A binder for this site on dynein light chain roadblock, from Schizophora, had two chemical problems to solve at once. It had to cover a largely nonpolar helical surface, and it had to supply backbone hydrogen bonds to a neighbouring strand flanked by basic side chains. All structures and outcomes below were computed, and none was tested experimentally.

Target sequence: MNRILEKVIHQNGTIVDRILSEHTIGYVVSDNTANAVAETSFDNTSAQAILKHLHGLLVSTCQSVVRDIDPSNKLCFMRLGTRKFEYLVAPEEYFTITVVQ

Starting minibinder, 70 residues: ERVASFRPANGRSPGFSFTIGPMSPEAQEAAIRDGRATEREVRIALRVLPVARRLFGDDVRASVRTRRER

Modelled complex:
């Protein structure tokens, strides 16, 4: 586990420890401020696609819907299942974490 | 089902055994009744699902969790 992921674990407790399992295909951690990949186990092309489409479009759309329905609530987790993969997404204050299984 | 959990370690991962996607209104109600999802979470997922389908295909299933900010 690299230094960035270790920092995220310290800031968020043990949450990351639980999502990095033997069934994990890969992960992407994005920096919410820089809007950039902070750490990933994938190649750059795959990580950029997750950043752009999953973090940038889908997660932001979902947060907007959450706020529209009840402004006192925030999105804390999203799970997407496809035929091939499952995407587990945790938007946090400074980082957004996606685990693919 | 294998799902990463954001819940305390001493519990199961109950919030992720449910997937909202191609399901009937009756199945949605059953999930709410059984505590696998809240009505709010179902409403959110159904509004997000069309965007998810455009990005990931028609077979995509989605579930969401929310919490109060205080």
């Amino acid at each position: 586990m690299n230094r960035i992921l270790e920092k995220v674990i310290h800031q968020n407790g043990t949450i990351v420890d639980r999502i990095l399992s033997e069934h994990t295909i890969g992960y992407v951690v994005s920096d919410n401020t820089a809007n950039a990949v902070a750490e990933t186990s994938f190649d750059n092309t795959s990580a950029q696609a997750i950043l752009k489409h999953l973090h940038g479009l889908l997660v932001s759309t979902c947060q907007s819907v959450v706020r529209d329905i009840d402004p006192s609530n925030k999105l804390c987790f999203m799970r997407l299942g496809t035929r091939k993969f499952e995407y587990l997404v945790a938007p946090e204050e400074y980082f957004t974490i996606t685990v693919v299984q | 089902e294998r799902v990463a959990s954001f819940r305390p370690a001493n519990g199961r991962s109950p919030g992720f055994s449910f997937t909202i996607g191609p399901m009937s209104p009756e199945a949605q109600e059953a999930a709410i009744r059984d505590g696998r999802a809240t009505e709010r979470e179902v409403r959110i997922a159904l509004r997000v699902l069309p965007v998810a389908r455009r990005l990931f295909g028609d077979d995509v299933r989605a579930s969401v969790r929310t919490r109060r900010e205080r």

In the starting model, the binder's second helix lay against the target's helix, while its second strand paired with the target's backbone from Ser72 to Gly81. This design was the first lead, and each mutant was made from the current lead and compared with it.

The first mutant changed binder valine 60 to isoleucine, at a loop position that rested on target Leu80. Predicted binding was reduced, and the change was dropped. No reliable bound arrangement emerged, so it could only be surmised that the loop lacked room for an extra methyl group.

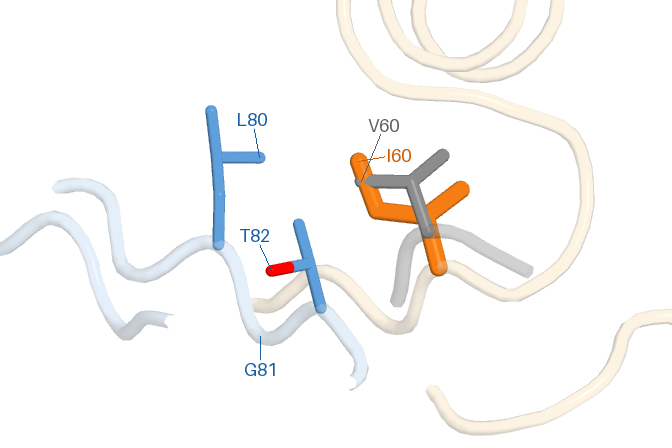
Valine 60 to isoleucine near target Leu80, Gly81 and Thr82, with the old side chain gray, the new one orange and target residues blue. Each close-up shows one of several predicted models, with close polar atoms joined by dashes; a bond that most other predictions lack is treated as absent in the text.

The next combined phenylalanine 18 to histidine, arginine 47 to tyrosine and arginine 61 to alanine. Binder Phe18 had no consistent target contact, Arg47 lay on target Val65 and formed a salt bridge with target Asp68, and Arg61 paired through its backbone with target Gly81. This was a far poorer predicted binder and could not be placed with confidence. Losing the salt bridge may have contributed, but the changes could not be separated.

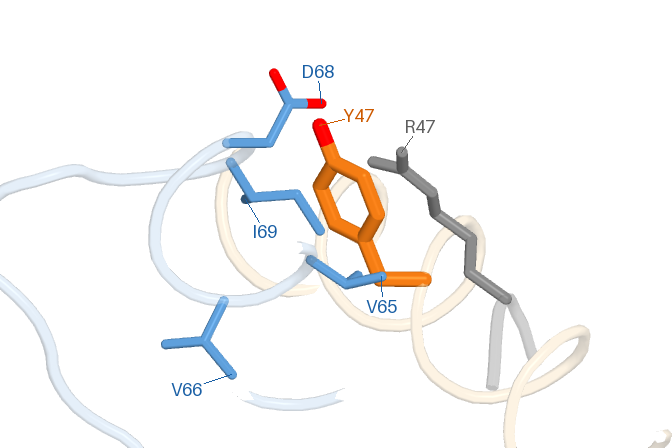
Arginine 47 to tyrosine, overlaid on the lead's pose, with target Val65, Val66, Asp68 and Ile69.

Phenylalanine 6 to tryptophan, valine 48 to leucine and aspartate 59 to serine were then made together. The original residues touched, respectively, target Ile15 and Phe77, target Cys62 and Val65, and target Arg83 through a salt bridge. The modelled interface deteriorated. Trp6 kept the same partners, Leu48 exchanged target Val65 for Leu58, and Ser59 offered Arg83 a hydrogen bond in place of a charge pair. Either the shifted packing or the lost charge could have been responsible.

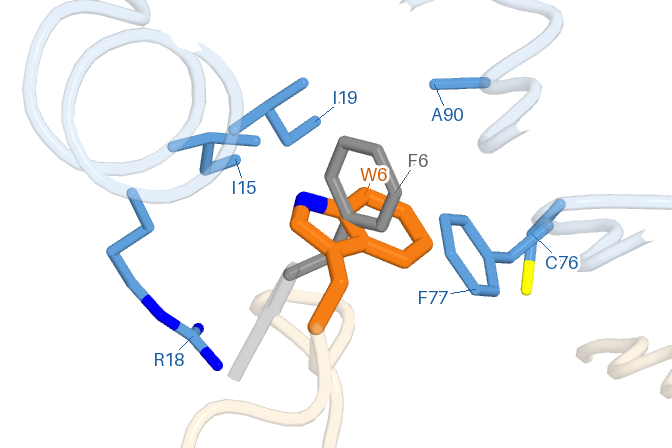
Phenylalanine 6 to tryptophan, with target residues including Ile15, Cys76 and Phe77.

In the binder's second helix, isoleucine 44 to leucine altered a side chain that lay against target Val65, Val66 and Ile69. Predicted binding was improved, and this mutant became the current lead. Leu44 retained both valines but left Ile69, and binder Val64 lost target Leu75, so added contact did not explain the gain. Leucine, branched farther from the backbone, may simply have suited the helix better.

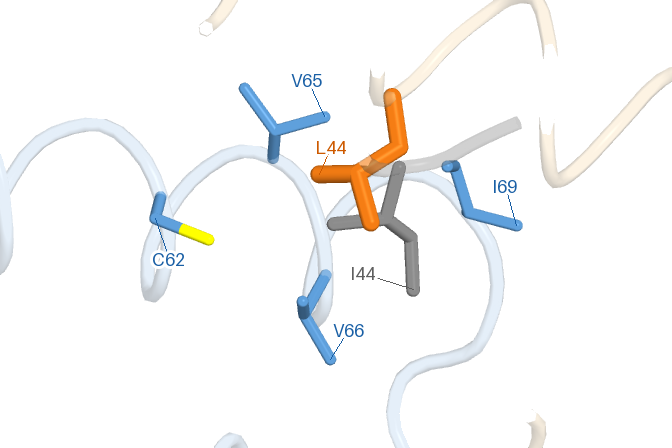
Isoleucine 44 to leucine, with target Cys62, Val65, Val66 and Ile69.

The binder's second strand next received alanine 62 to valine, threonine 66 to serine and arginine 67 to glutamate. Ala62 had only grazed target Arg79 and Leu80, and Thr66 had touched target Val66 and Lys74. Arg67 had paired through its backbone with that lysine, bringing like charges together. The modelled interface improved greatly, and all three changes were carried forward.

Binder Val62 now reached target Met78, Ser66 hydrogen-bonded to target Asn73, and Glu67 formed a salt bridge with target Lys74. Binder Phe16 also settled onto target Val66, Ile69 and Asn73, while binder Arg40 and Arg43 lost earlier contacts around the end of the target helix. Turning repulsion into attraction was a plausible contributor, although no change was tested alone.

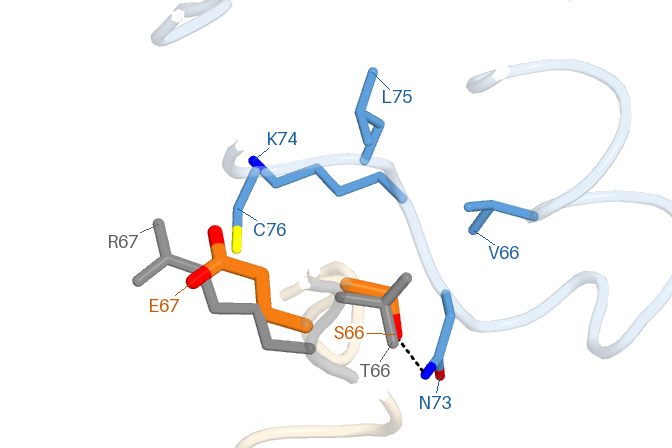
Arginine 67 to glutamate and threonine 66 to serine, with target Val66, Asn73, Lys74 and Cys76.

Phenylalanine 18 to serine concerned a ring on the binder's first strand that by now lay on target Val65 and Ile69. The change was predicted to be damaging. Ser18 made no lasting target contact, and binder Phe16 lost target Asn73. A small polar group probably could not replace the ring's nonpolar cover.

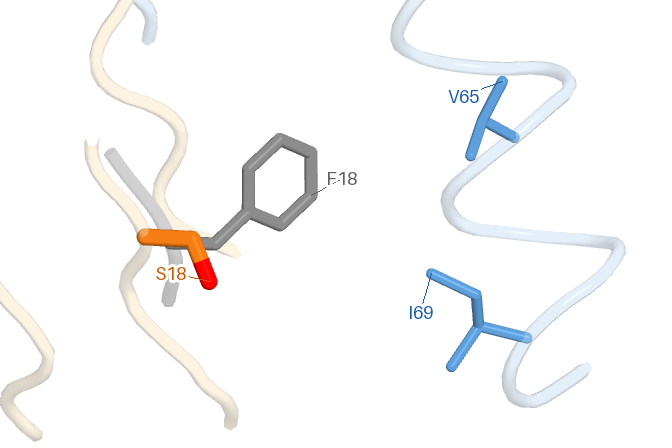
Phenylalanine 18 to serine, with target Val65 and Ile69.

Binder Phe56, at the end of the second helix, sat among target Leu54, Leu58, Leu80, Thr82 and Tyr87. Changing phenylalanine 56 to tyrosine left predicted binding essentially unchanged, and the lead was retained. Tyr56 kept all these neighbours except Leu58, suggesting that the pocket accommodated a hydroxyl without benefiting from it.

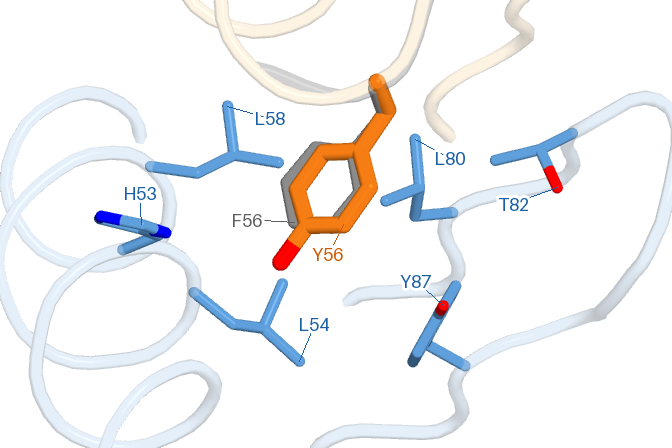
Phenylalanine 56 to tyrosine, with target Leu54, Leu58, Leu80, Thr82 and Tyr87.

Glutamate 69 to lysine reversed a charge in the binder's tail. Glu69 had formed a salt bridge with target Arg67, paired through its backbone with target Ser72 and touched target Lys74. The change was predicted to be tolerated, but was not adopted. Lys69 kept the backbone pairing, hydrogen-bonded to the backbone of target Pro71 and lay along Ser72, Asn73 and Lys74. These contacts may have offset the lost salt bridge.

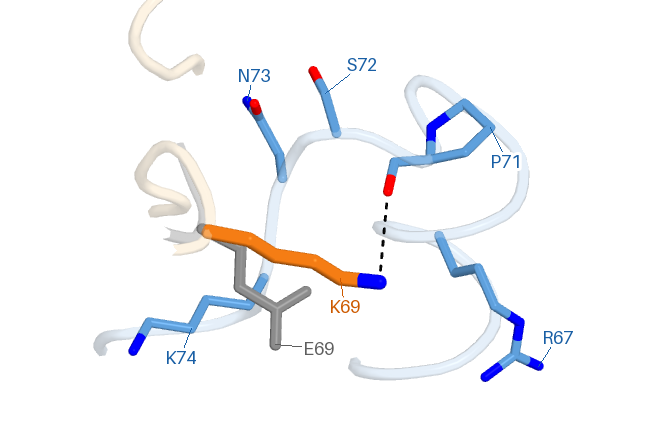
Glutamate 69 to lysine, with target Arg67, Pro71, Ser72, Asn73 and Lys74.

Valine 64 to lysine changed a residue of the binder's second strand that faced target Cys62. Predicted binding was sharply reduced, and no dependable complex was obtained. A long, charged side chain was probably hard to bury in the nonpolar seam between the target's helix and strand.

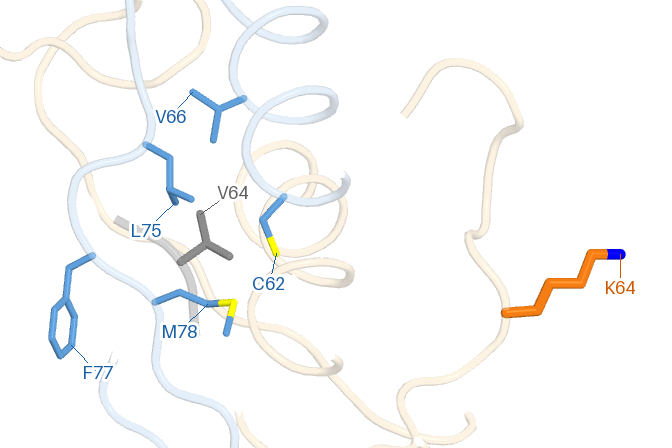
Valine 64 to lysine, overlaid on the lead's pose, with target Cys62, Val66, Leu75, Phe77 and Met78.

Another mutant carried valine 51 to phenylalanine, where the binder's helix met target Leu57 and Leu58. The modelled interface deteriorated markedly. Phe51 kept Leu57 but exchanged Leu58 for target Thr61. Farther away, binder Phe16 and Phe18 lost contacts while binder Arg40 and Arg43 regained their original ones, as though the larger side chain had tilted the binder.

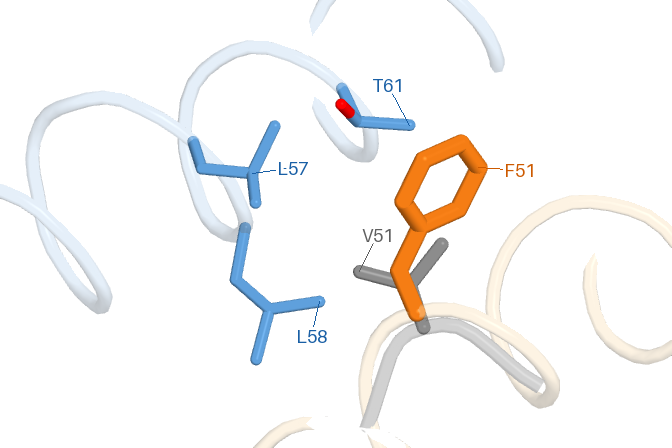
Valine 51 to phenylalanine, with target Leu57, Leu58 and Thr61.

Alanine 45 to glycine and alanine 52 to glycine were combined with glutamate 69 to valine. In the binder's helix, Ala45 skimmed target Val65 and Ala52 rested on target Leu58, while Glu69 held its salt bridge with target Arg67. The result was a poorer predicted binder. Gly45 still skimmed Val65, Gly52 nearly lost Leu58, and Val69 kept its backbone pairing without the salt bridge. Since lysine had been tolerated at position 69, the helix-weakening glycines were the likelier cause, though this was not isolated.

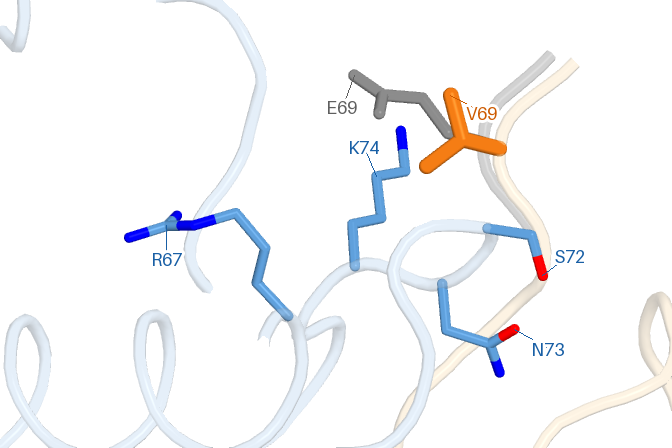
Glutamate 69 to valine, with target Arg67, Ser72, Asn73 and Lys74.

Binder Ser63 met target Arg79 through backbone hydrogen bonding alone. Changing serine 63 to aspartate was predicted to be advantageous, and the mutant became the current lead. Asp63 preserved the pairing and added a salt bridge to Arg79, the most likely source of the gain. Binder Arg40 also acquired a hydrogen bond to the backbone of target Ile69, and binder Val51 reached target Thr61.

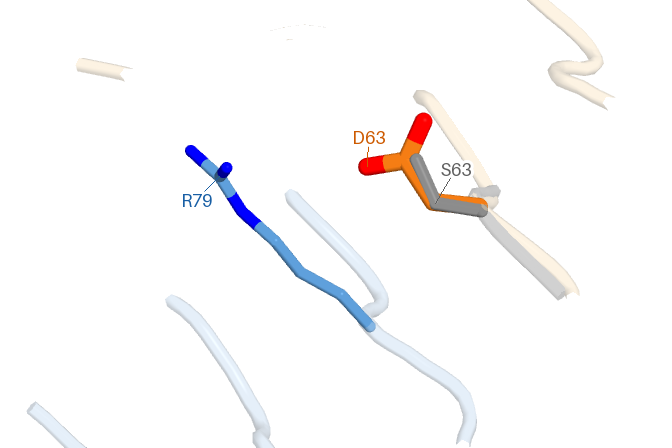
Serine 63 to aspartate, with target Arg79.

Proline 14 to aspartate affected a binder loop residue that only brushed target Asn73. Predicted binding was reduced. Asp14 remained just as marginal, and binder Arg40 lost its hydrogen bond to target Ile69. The local contacts offered little explanation, although proline may have helped to hold the loop's shape.

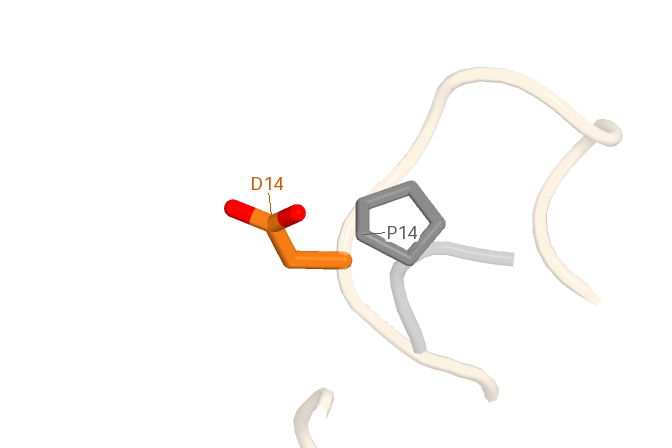
Proline 14 to aspartate, with no target residue near enough to be drawn.

A further mutant joined phenylalanine 16 to histidine, valine 51 to histidine and glutamate 67 to lysine. Binder Phe16 had covered target Val66, Ile69 and Asn73, Val51 had touched target Leu58 and Thr61, and Glu67 had formed the salt bridge with target Lys74. Together the changes were predicted to be severely damaging. His16 had no stable target contact, His51 kept only Thr61, and Lys67 placed a positive charge beside Lys74 again. Lost nonpolar packing and renewed repulsion may both have contributed.

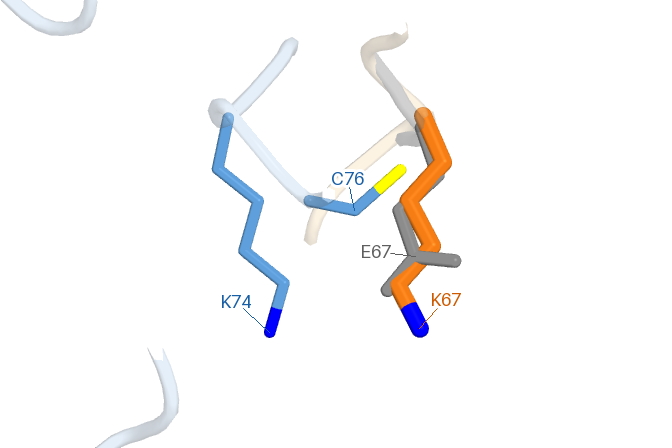
Glutamate 67 to lysine, with target Lys74 and Cys76.

Leucine 44 to tryptophan enlarged a binder side chain that now lay against target Asp68 and Ile69. This made a much poorer predicted binder. Trp44 touched target Val65 and Ile69, but binder Val48 lost Val65, and binder Arg40 lost its hydrogen bonds to the backbone of target Asp68 and Ile69. The indole probably crowded a space that accepted both isoleucine and leucine.

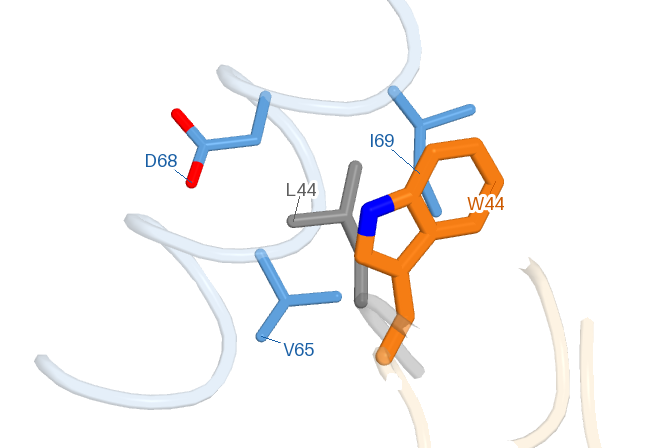
Leucine 44 to tryptophan, with target Val65, Asp68 and Ile69.

Arginine 65 to aspartate changed a binder strand residue that paired through its backbone with target Cys76 and Phe77 and lay against Cys76. The modelled interface deteriorated. Asp65 kept the pairing and shifted its side-chain contact to Phe77, but gained no salt bridge. Without a charged partner, aspartate's poor fit to strands may have gone uncompensated.

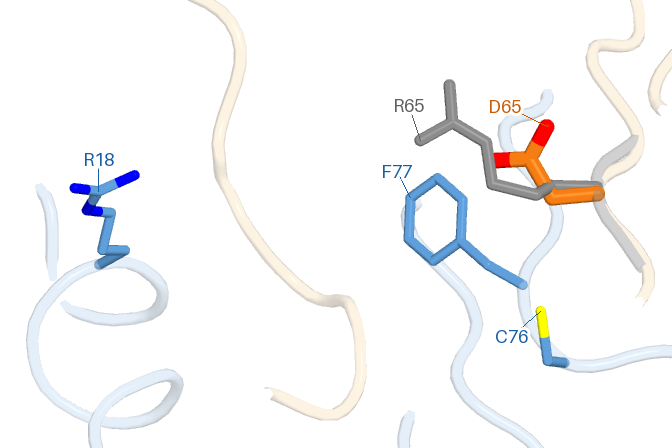
Arginine 65 to aspartate, with target Arg18, Cys76 and Phe77.

The best design overall was therefore the lead obtained with serine 63 to aspartate, which also carried isoleucine 44 to leucine, alanine 62 to valine, threonine 66 to serine and arginine 67 to glutamate. It was a far better predicted binder than the start, and its interface was modelled with confidence.

Final sequence: ERVASFRPANGRSPGFSFTIGPMSPEAQEAAIRDGRATEREVRLALRVLPVARRLFGDDVRVDVRSERER

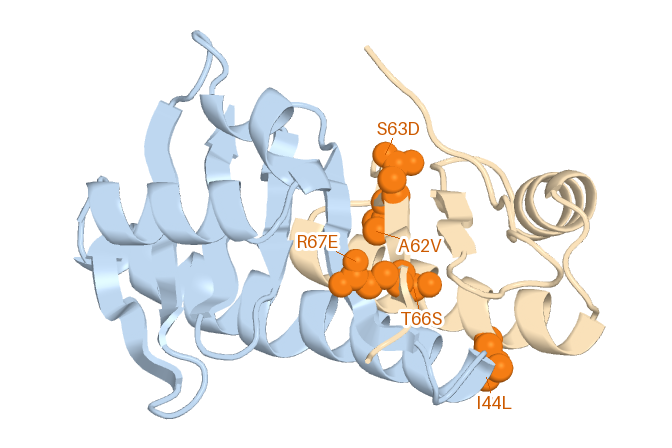
The final complex, with the target pale blue, the binder pale orange and side chains that differ from the start shown as orange spheres.

The predictions favored a binder strand paired with the target from Ser72 to Gly81, with acidic side chains placed directly against basic ones. Binder Asp63 opposite target Arg79 was the clearest case, while Glu67 opposite target Lys74 was supported only by combined changes. Aspartate at binder position 65 was disfavored, and position 69 accepted either charge.

Against the target's nonpolar surface, the predictions favored closely fitting side chains: leucine at binder position 44, valine at 51, 60 and 64, phenylalanine at 18, and phenylalanine or tyrosine at 56. Binder Phe16, Arg47, Val48, Ala52, Val62 and Ser66 also carried the modelled interface, though none was varied alone. The changes to avoid were large aromatics at 44 or 51, isoleucine at 60, lysine at 64, serine at 18, aspartate for Pro14 and, less certainly, glycines in the helix or a positive charge facing target Lys74.